# Editing a nanobody against a Clostridium DUF3850 protein

The target, a DUF3850 domain-containing protein from Clostridium, possibly one domain of it: MEYKLNISEKDFNDIYFGRKKFLVRNDNIDFKIGDILILKEYENEKYTGNIMHRVITYIENNNAYLKEDFLILGIAEISKLYT

The starting binder, a 126-residue nanobody: QVQLQESGGGLVQAGGSLTLSCAVSGLTLSTSDMGWFRQAPGKEREFVAAIRWSTGTTYYTDSVKGRFTISRDNAKNTVFLQMNSLKPEDTAVYYCAAAKVFINLSENYEDDYDYWGQGTQVTVSS

Here is the predicted structure of the unmutated complex.
Amino acid sequence: MEYKLNISEKDFNDIYFGRKKFLVRNDNIDFKIGDILILKEYENEKYTGNIMHRVITYIENNNAYLKEDFLILGIAEISKLYT
Amino acid sequence: QVQLQESGGGLVQAGGSLTLSCAVSGLTLSTSDMGWFRQAPGKEREFVAAIRWSTGTTYYTDSVKGRFTISRDNAKNTVFLQMNSLKPEDTAVYYCAAAKVFINLSENYEDDYDYWGQGTQVTVSS
Repeated sequence: MEYKLNISEKDFNDIYFGRKKFLVRNDNIDFKIGDILILKEYENEKYTGNIMHRVITYIENNNAYLKEDFLILGIAEISKLYT
Repeated sequence: QVQLQESGGGLVQAGGSLTLSCAVSGLTLSTSDMGWFRQAPGKEREFVAAIRWSTGTTYYTDSVKGRFTISRDNAKNTVFLQMNSLKPEDTAVYYCAAAKVFINLSENYEDDYDYWGQGTQVTVSS
């Protein structure tokens, strides 16, 4: 499945340049490994025009340190799946 | 060619009811989210309600909760907005919108929606 998610400018930058390889979410969505995230950059509640695609490679939702309904999504660049 | 066609708008007295319809063609609805937006004169277009076609999951802006109901008919490829207990502040042009992939329905930003209808006028008089 493909999902559009709105993320902050900071998260967008950190993910785009490879510093951050995960997202913490509480969207109440049943994400699956292999789902495609269309990540849209938002600044001050406005879409900046910047977008990128990532694939979910890992899901952590059974962790005593996560608040209920939160999960961690491990993500990777889609281009690294085509070799 | 995705087409969204609204209908069912009109003039109604305060406290009355209307049902809006949006006929959808050219879009795979099973992977789509559908929404209703409205724009009052002199105001920005605002989110009203959304539905995930596949699950029937719904979301509403606070000002319409308990009064409006979004629904869909799989056989007719049609989304509905049932509007009850209408108030003069509900007066607006109502737009049907579609996202061709799933979006985060809890946020419902206007620019998440890829396709838009032409709008149908709803006027609520006191």

The target site spans strand residues Glu2, Tyr3, Lys4, Asn6, Arg25, Ile38, Lys40 and Tyr42, and loop residues Met1, Asn26 to Ile29 and Glu45 to Tyr47. Numbering runs sequentially along each chain, not by an antibody scheme.

Every structure, and every gain, loss or tie, is computed rather than measured. Each mutant is compared with its parent, the best design so far. Edits are always to the binder, whose three binding loops are CDR1, CDR2 and CDR3.

## 1. Asp114→Tyr

In which direction does Asp114→Tyr push predicted binding? Downward.

This CDR3 edit trades a negative charge for an aromatic ring. Neither the starting design nor the mutant can be placed reliably on the target, so no contact explains the drop.

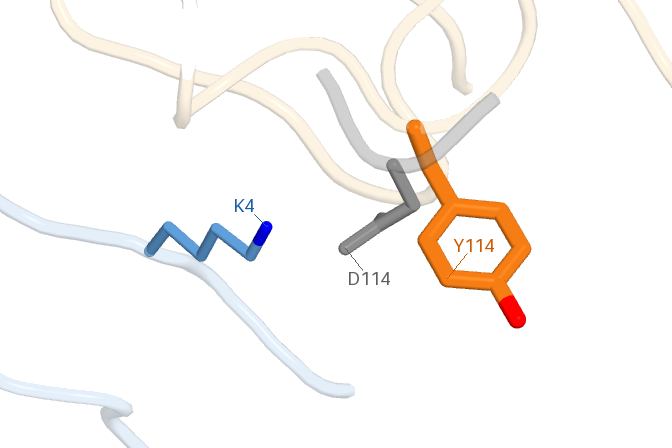
Asp114→Tyr beside target Lys4, with the old side chain gray, the new one orange and target residues blue. Each close-up shows one of several predicted models, with close polar atoms joined by dashes; some don't hold up in repeat predictions, and the text doesn't count them.

## 2. Thr31→Ala

Does Thr31→Ala enhance predicted binding? No, it is about the same.

Alanine removes a hydroxyl and a methyl group from this CDR1 position. The placement remains uncertain, and the parent keeps Thr31.

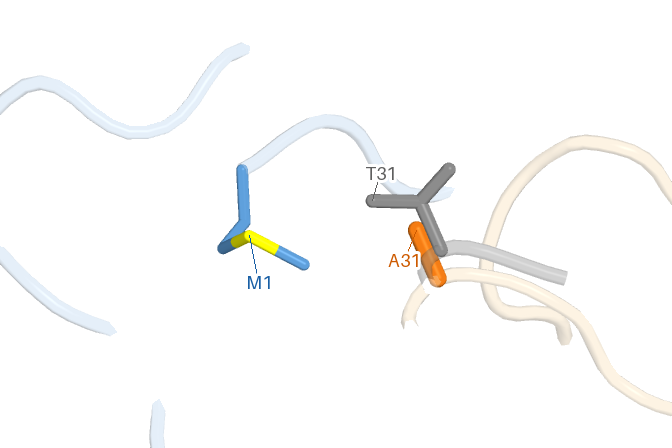
Thr31→Ala with target Met1.

## 3. Phe102→Ser, Asn104→Tyr and Asp112→Arg

Is the mutant with Phe102→Ser, Asn104→Tyr and Asp112→Arg predicted to be a stronger binder than the parent, or a weaker one? A weaker one.

CDR3 loses one ring, gains another and reverses a charge. With no dependable model of either complex, the three effects cannot be separated.

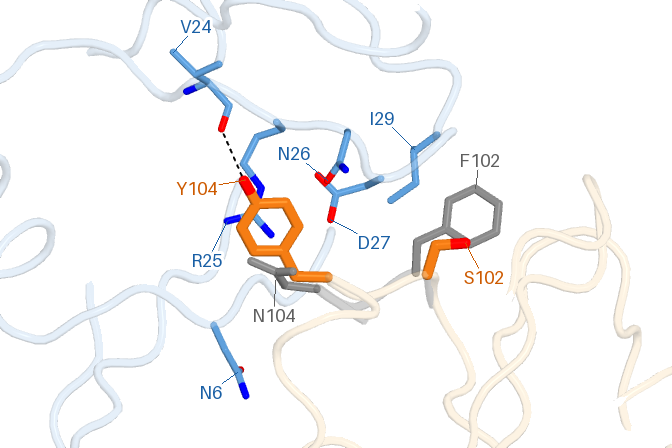
Phe102→Ser and Asn104→Tyr near target Asn6, Arg25, Asp27 and Ile29, with the parent overlaid on the mutant's placement.

## 4. Asn104→Asp and Asp112→Arg

How would you characterise the predicted outcome of Asn104→Asp with Asp112→Arg? Impaired binding.

Again there are no trustworthy contacts to read. Arg112 appears in both this mutant and the previous one, which makes it a suspect, but it is not tested alone.

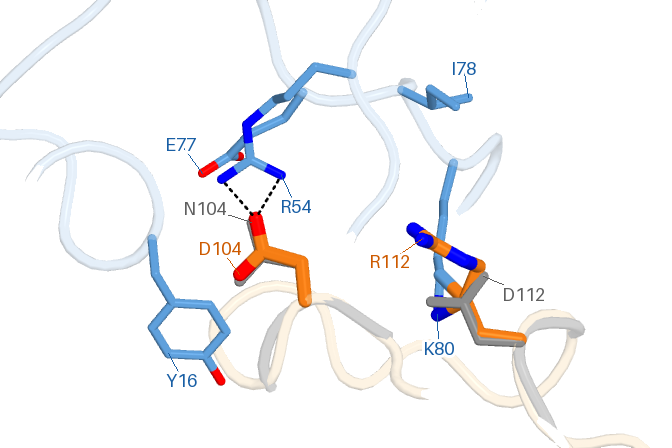
Asn104→Asp and Asp112→Arg with target Tyr16, Arg54, Glu77 and Lys80, the parent overlaid on the mutant's placement.

## 5. Asp111→Glu, Asp112→Asn and Asp114→Tyr

Is predicted binding lower or higher after Asp111→Glu, Asp112→Asn and Asp114→Tyr? Lower.

CDR3 sheds two negative charges, and the complex stays poorly defined. Tyr114 is already unfavorable alone, so this result says little about the other two edits.

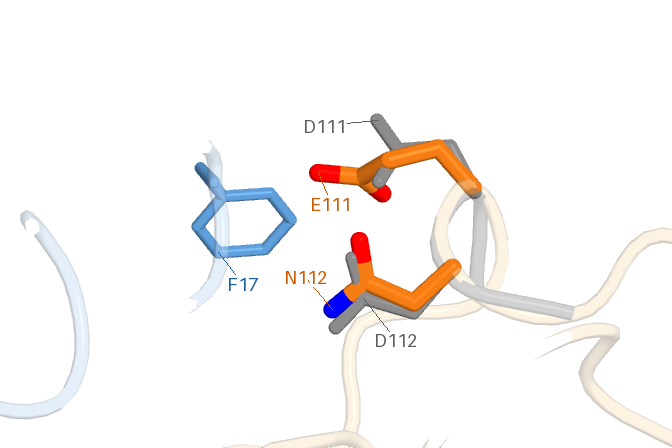
Asp111→Glu and Asp112→Asn with target Phe17, the parent overlaid on the mutant's placement.

## 6. Val101→Leu

Which way does Val101→Leu move predicted binding? Downward.

Leucine keeps this CDR3 position hydrophobic but reaches farther. The extra bulk may be unwelcome, though no reliable structure shows a clash.

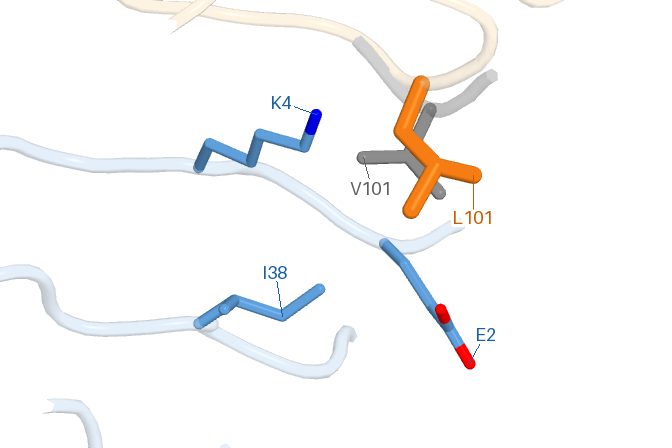
Val101→Leu with target Glu2, Lys4 and Ile38.

## 7. Phe102→Asp

Does Phe102→Asp enhance predicted binding? No, it reduces it.

A hydrophobic ring becomes a small acid. Together with the serine in mutant 3, this suggests that position 102 dislikes polar side chains, but there are no firm contacts to confirm it.

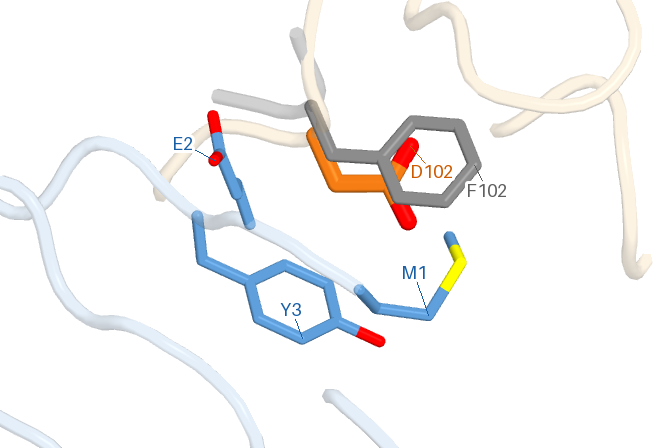
Phe102→Asp with target Met1, Glu2 and Tyr3.

## 8. Phe102→Leu and Asn104→Pro

Do Phe102→Leu and Asn104→Pro make a stronger predicted binder, or a weaker one? Neither; it is roughly equivalent.

Leucine preserves hydrophobicity, while proline restricts the CDR3 backbone. The mutant still finds no settled position, and the starting design remains the parent.

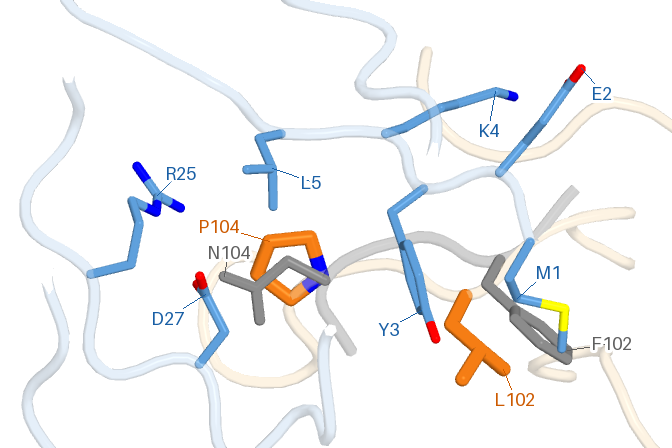
Phe102→Leu and Asn104→Pro with target Met1 to Leu5, Arg25 and Asp27.

## 9. Phe102→Ile, Asp111→Phe and Asp112→Asn

What is the predicted outcome of Phe102→Ile, Asp111→Phe and Asp112→Asn? Improved binding.

A credible complex now emerges. The binder's Ile102 rests against target Tyr3 and Ile29, and its backbone hydrogen-bonds to that of target Lys4. Isoleucine favors extended backbones, which may suit pairing with this strand.

The binder's Phe111 lies against target Asn6, Lys46 and Tyr47 and makes a backbone hydrogen bond to Lys40. A ring plausibly covers that surface better than a small acid does. Binder Asn112 adds a backbone hydrogen bond to target Lys4. No one edit can claim the gain, and all three pass into the new parent.

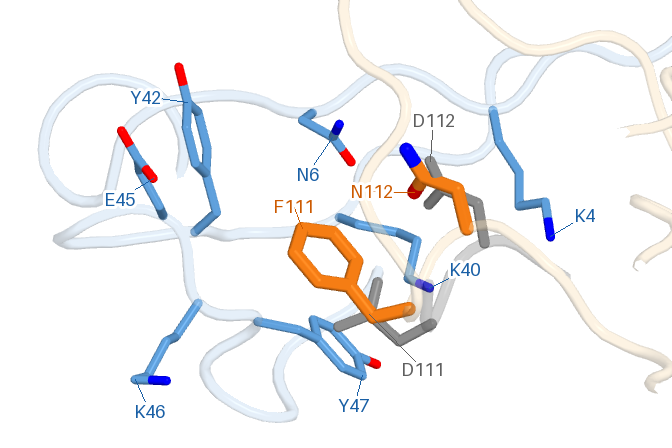
Asp111→Phe and Asp112→Asn with target Lys4, Asn6, Lys40, Lys46 and Tyr47.

## 10. Arg52→Lys, Ile102→Pro and Asn104→Tyr

Is predicted binding lower or higher after Arg52→Lys, Ile102→Pro and Asn104→Tyr? Much lower.

In the parent, Arg52 of CDR2 only grazes target Asn28 and Ile29, while binder Asn104 touches and hydrogen-bonds to target Asp27. The mutant loses its defined placement. Proline lacks a backbone NH and could disrupt strand pairing at 102, and tyrosine may not fit beside Asp27, but neither idea is tested separately.

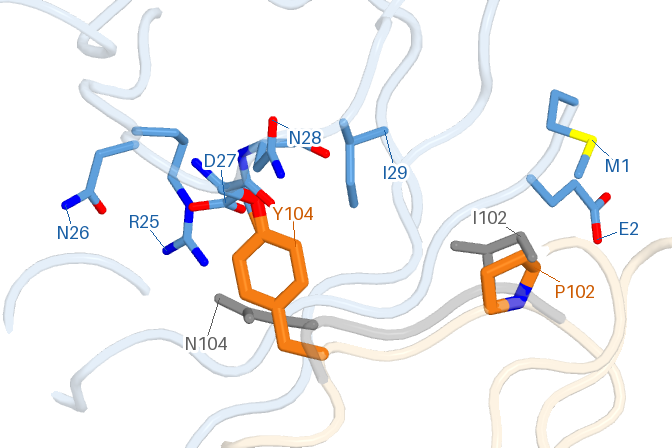
Ile102→Pro and Asn104→Tyr with target Met1, Glu2 and Arg25 to Ile29.

## 11. Lys100→Tyr and Val101→Gly

In which direction do Lys100→Tyr and Val101→Gly push predicted binding? Upward.

The binder's Lys100 makes no lasting contact, whereas Tyr100 hydrogen-bonds to target Glu2 and lies against Glu2 and Ile38. Next door, Val101 leans on target Glu2, Tyr3 and Lys4, but Gly101 merely brushes Glu2.

Despite that loss, binder Ile102 gains contact with target Met1 and a backbone-to-backbone hydrogen bond with Glu2. Glycine may let the loop settle closer to the strand while tyrosine supplies a new anchor. The two edits share the credit, and both join the parent.

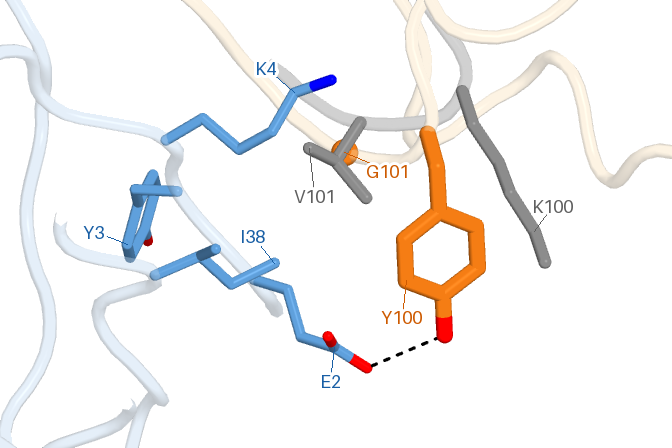
Lys100→Tyr and Val101→Gly with target Glu2, Tyr3, Lys4 and Ile38.

## 12. Tyr109→Phe, Phe111→Ile and Asn112→Gln

Do Tyr109→Phe, Phe111→Ile and Asn112→Gln enhance predicted binding? No, they reduce it sharply.

In the parent, Tyr109 sits against target Tyr42 and Glu45, Phe111 covers target Asn6, Lys46 and Tyr47, and Asn112 hydrogen-bonds to target Lys4 and Asn6. The edits look mild, but they remove a hydroxyl, remove a ring and lengthen an amide. The mutant cannot be placed with confidence, suggesting that this stretch needs a close fit.

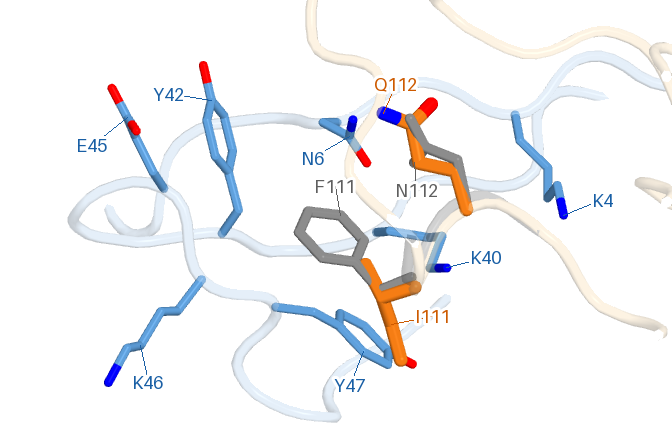
Phe111→Ile and Asn112→Gln, overlaid on the parent's placement, with target Lys4, Asn6, Lys46 and Tyr47.

## 13. Gly101→Phe and Asn104→Gly

Is the mutant with Gly101→Phe and Asn104→Gly a stronger predicted binder, or a weaker one? A far weaker one.

The parent's Gly101 skims target Glu2, and its Asn104 hydrogen-bonds to target Asp27. Phenylalanine could crowd the strand, and glycine at 104 has no side chain to offer the acid. Either might explain why the modelled complex becomes unreliable.

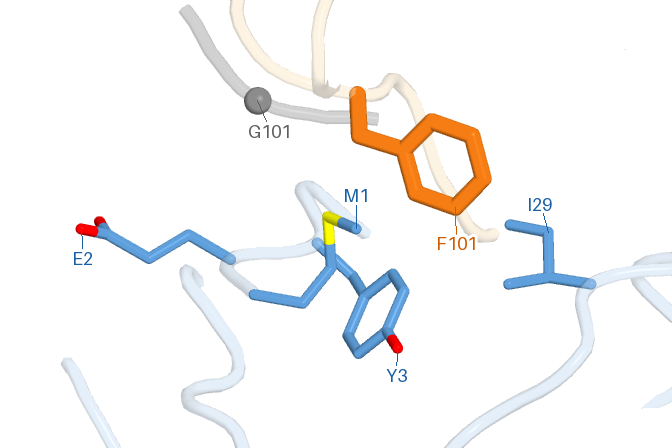
Gly101→Phe, overlaid on the parent's placement, with target Met1, Glu2, Tyr3 and Ile29.

## 14. Ile102→Thr and Phe111→Ile

How would you describe the predicted outcome of Ile102→Thr with Phe111→Ile? Severely impaired binding.

Threonine keeps isoleucine's branching but brings a hydroxyl to the largely nonpolar patch of target Met1, Tyr3 and Ile29. Ile111 gives up the flat face that meets target Lys46 and Tyr47. No convincing complex remains. Ile111 features in two large losses, though always alongside other edits.

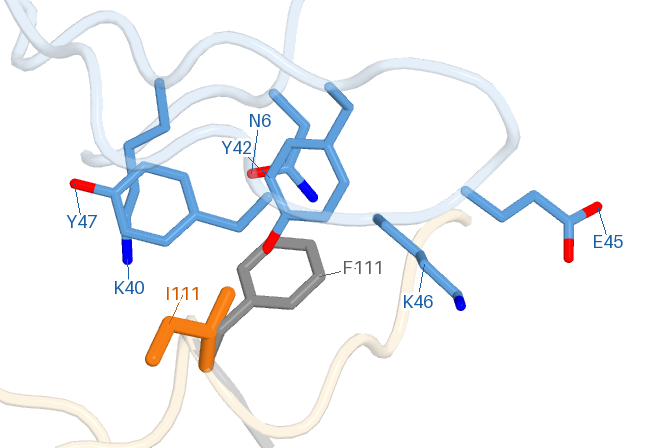
Phe111→Ile with target Asn6, Lys40, Lys46 and Tyr47.

## 15. Asp114→Asn

Is predicted binding lower or higher after Asp114→Asn? Much lower.

The parent's Asp114 forms a salt bridge with target Lys4. Asparagine is nearly the same shape but neutral, and with this one edit the placement becomes uncertain. The charge therefore seems essential, which also fits the loss with tyrosine in mutant 1.

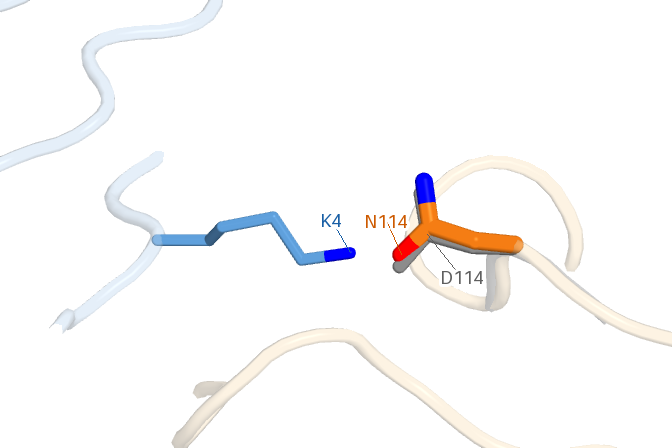
Asp114→Asn, overlaid on the parent's placement, with target Lys4.

## 16. Asn108→Thr

Which way does Asn108→Thr push predicted binding? Strongly upward.

Neither residue holds a contact with the target, so the interface does not explain this large gain. Threonine's branched side chain might steady CDR3 in a useful shape, but that is conjecture. Thr108 is carried into the parent.

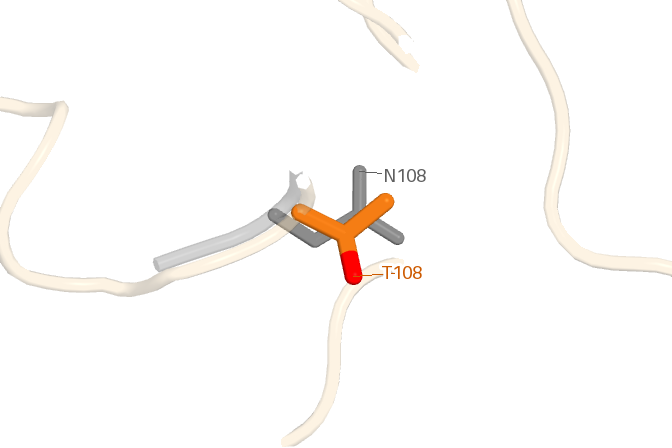
Asn108→Thr, with no target residue near enough to draw.

## 17. Tyr109→Arg

Does Tyr109→Arg enhance predicted binding? No, it greatly reduces it.

The binder's Tyr109 lies against target Tyr42 and Glu45. Arginine might seem a natural partner for the glutamate, yet the mutant has no dependable placement. The position appears to need tyrosine's shape more than an opposite charge. Phenylalanine also accompanies a loss in mutant 12, so a ring alone may not suffice.

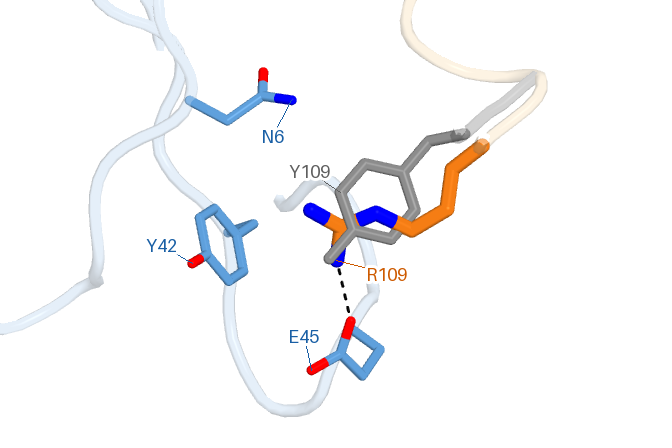
Tyr109→Arg with target Asn6, Tyr42 and Glu45.

## 18. Arg52→Pro and Ile103→Pro

Do Arg52→Pro and Ile103→Pro give a stronger predicted binder, or a weaker one? A much weaker one.

The parent's Arg52 has only glancing contact with target Asn28 and Ile29, while Ile103 rests on target Lys4. Prolines could distort both CDR2 and the part of CDR3 that follows the target strand. The complex loses definition, and the blame cannot be divided.

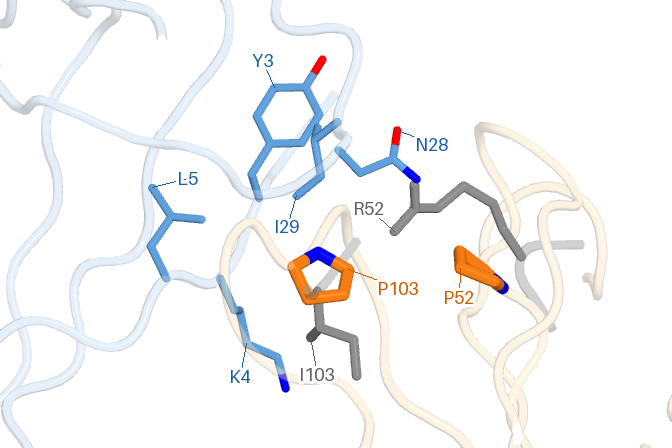
Arg52→Pro and Ile103→Pro, overlaid on the parent's placement, with target Tyr3, Lys4, Asn28 and Ile29.

## 19. Thr57→Ser and Tyr100→Trp

What is the predicted outcome of Thr57→Ser with Tyr100→Trp? Greatly impaired binding.

Position 57, in CDR2, has no persistent target contact before or after. Trp100 keeps tyrosine's contact with target Ile38 and its backbone hydrogen bond to Lys4, and now leans on Lys4 too. However, it loses both the hydrogen bond and the packing with target Glu2, and binder Asn112 loses its backbone hydrogen bond to Lys4.

The larger ring, lacking tyrosine's hydroxyl, is the likelier cause. Still, mutant 16 shows that a residue without contacts can matter, so Ser57 is not cleared.

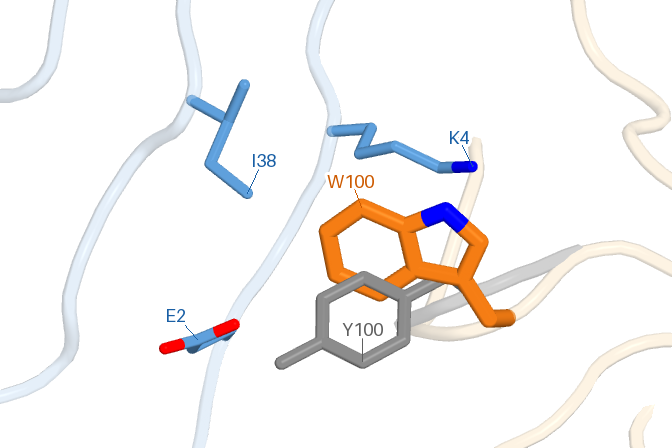
Tyr100→Trp with target Glu2, Lys4 and Ile38.

## What this target wants

The best design is mutant 16: QVQLQESGGGLVQAGGSLTLSCAVSGLTLSTSDMGWFRQAPGKEREFVAAIRWSTGTTYYTDSVKGRFTISRDNAKNTVFLQMNSLKPEDTAVYYCAAAYGIINLSETYEFNYDYWGQGTQVTVSS

It carries Lys100→Tyr, Val101→Gly, Phe102→Ile, Asn108→Thr, Asp111→Phe and Asp112→Asn. Its predicted binding is far better than the start's, although its interface is modelled with only moderate confidence.

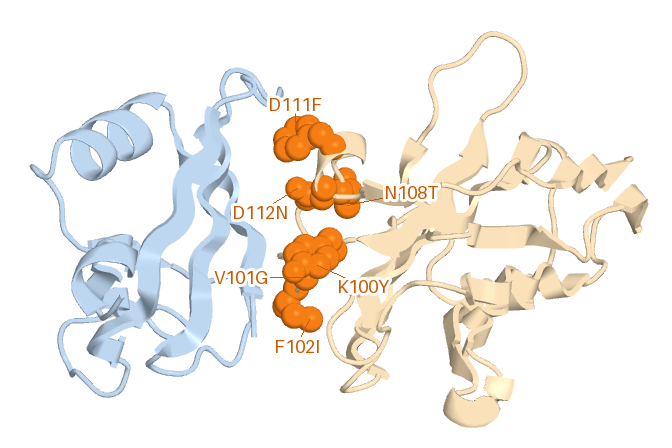
The final complex, with the target pale blue, the binder pale orange and side chains that differ from the start as orange spheres.

The predictions favor a CDR3 that runs along the target's first strand. On the binder, that means Tyr100 reaching target Glu2 and Ile38, a compact Gly101, and a hydrophobic Ile102 against target Met1, Tyr3 and Ile29, its backbone paired with Glu2 and Lys4. Target Lys4 is the hub, also meeting binder Ile103, Asn112 and the negative charge of Asp114.

They also favor a second, aromatic patch, with binder Tyr109 on target Tyr42 and Glu45, and binder Phe111 on target Asn6, Lys46 and Tyr47. Thr108 is worth keeping despite its lack of contacts. Around the edges, binder Thr31 touches target Met1, Asn104 hydrogen-bonds to target Asp27, and Glu107 and Asn112 hydrogen-bond to target Asn6. Glu107 also sits near the like-charged Asp27, a possible strain that goes untested.

Single edits argue most clearly against neutralising Asp114 or putting arginine at 109. Less directly, the predictions discourage bulk at 101, polar residues at 102, proline at 102 or 103, tryptophan at 100 and losing the ring at 111.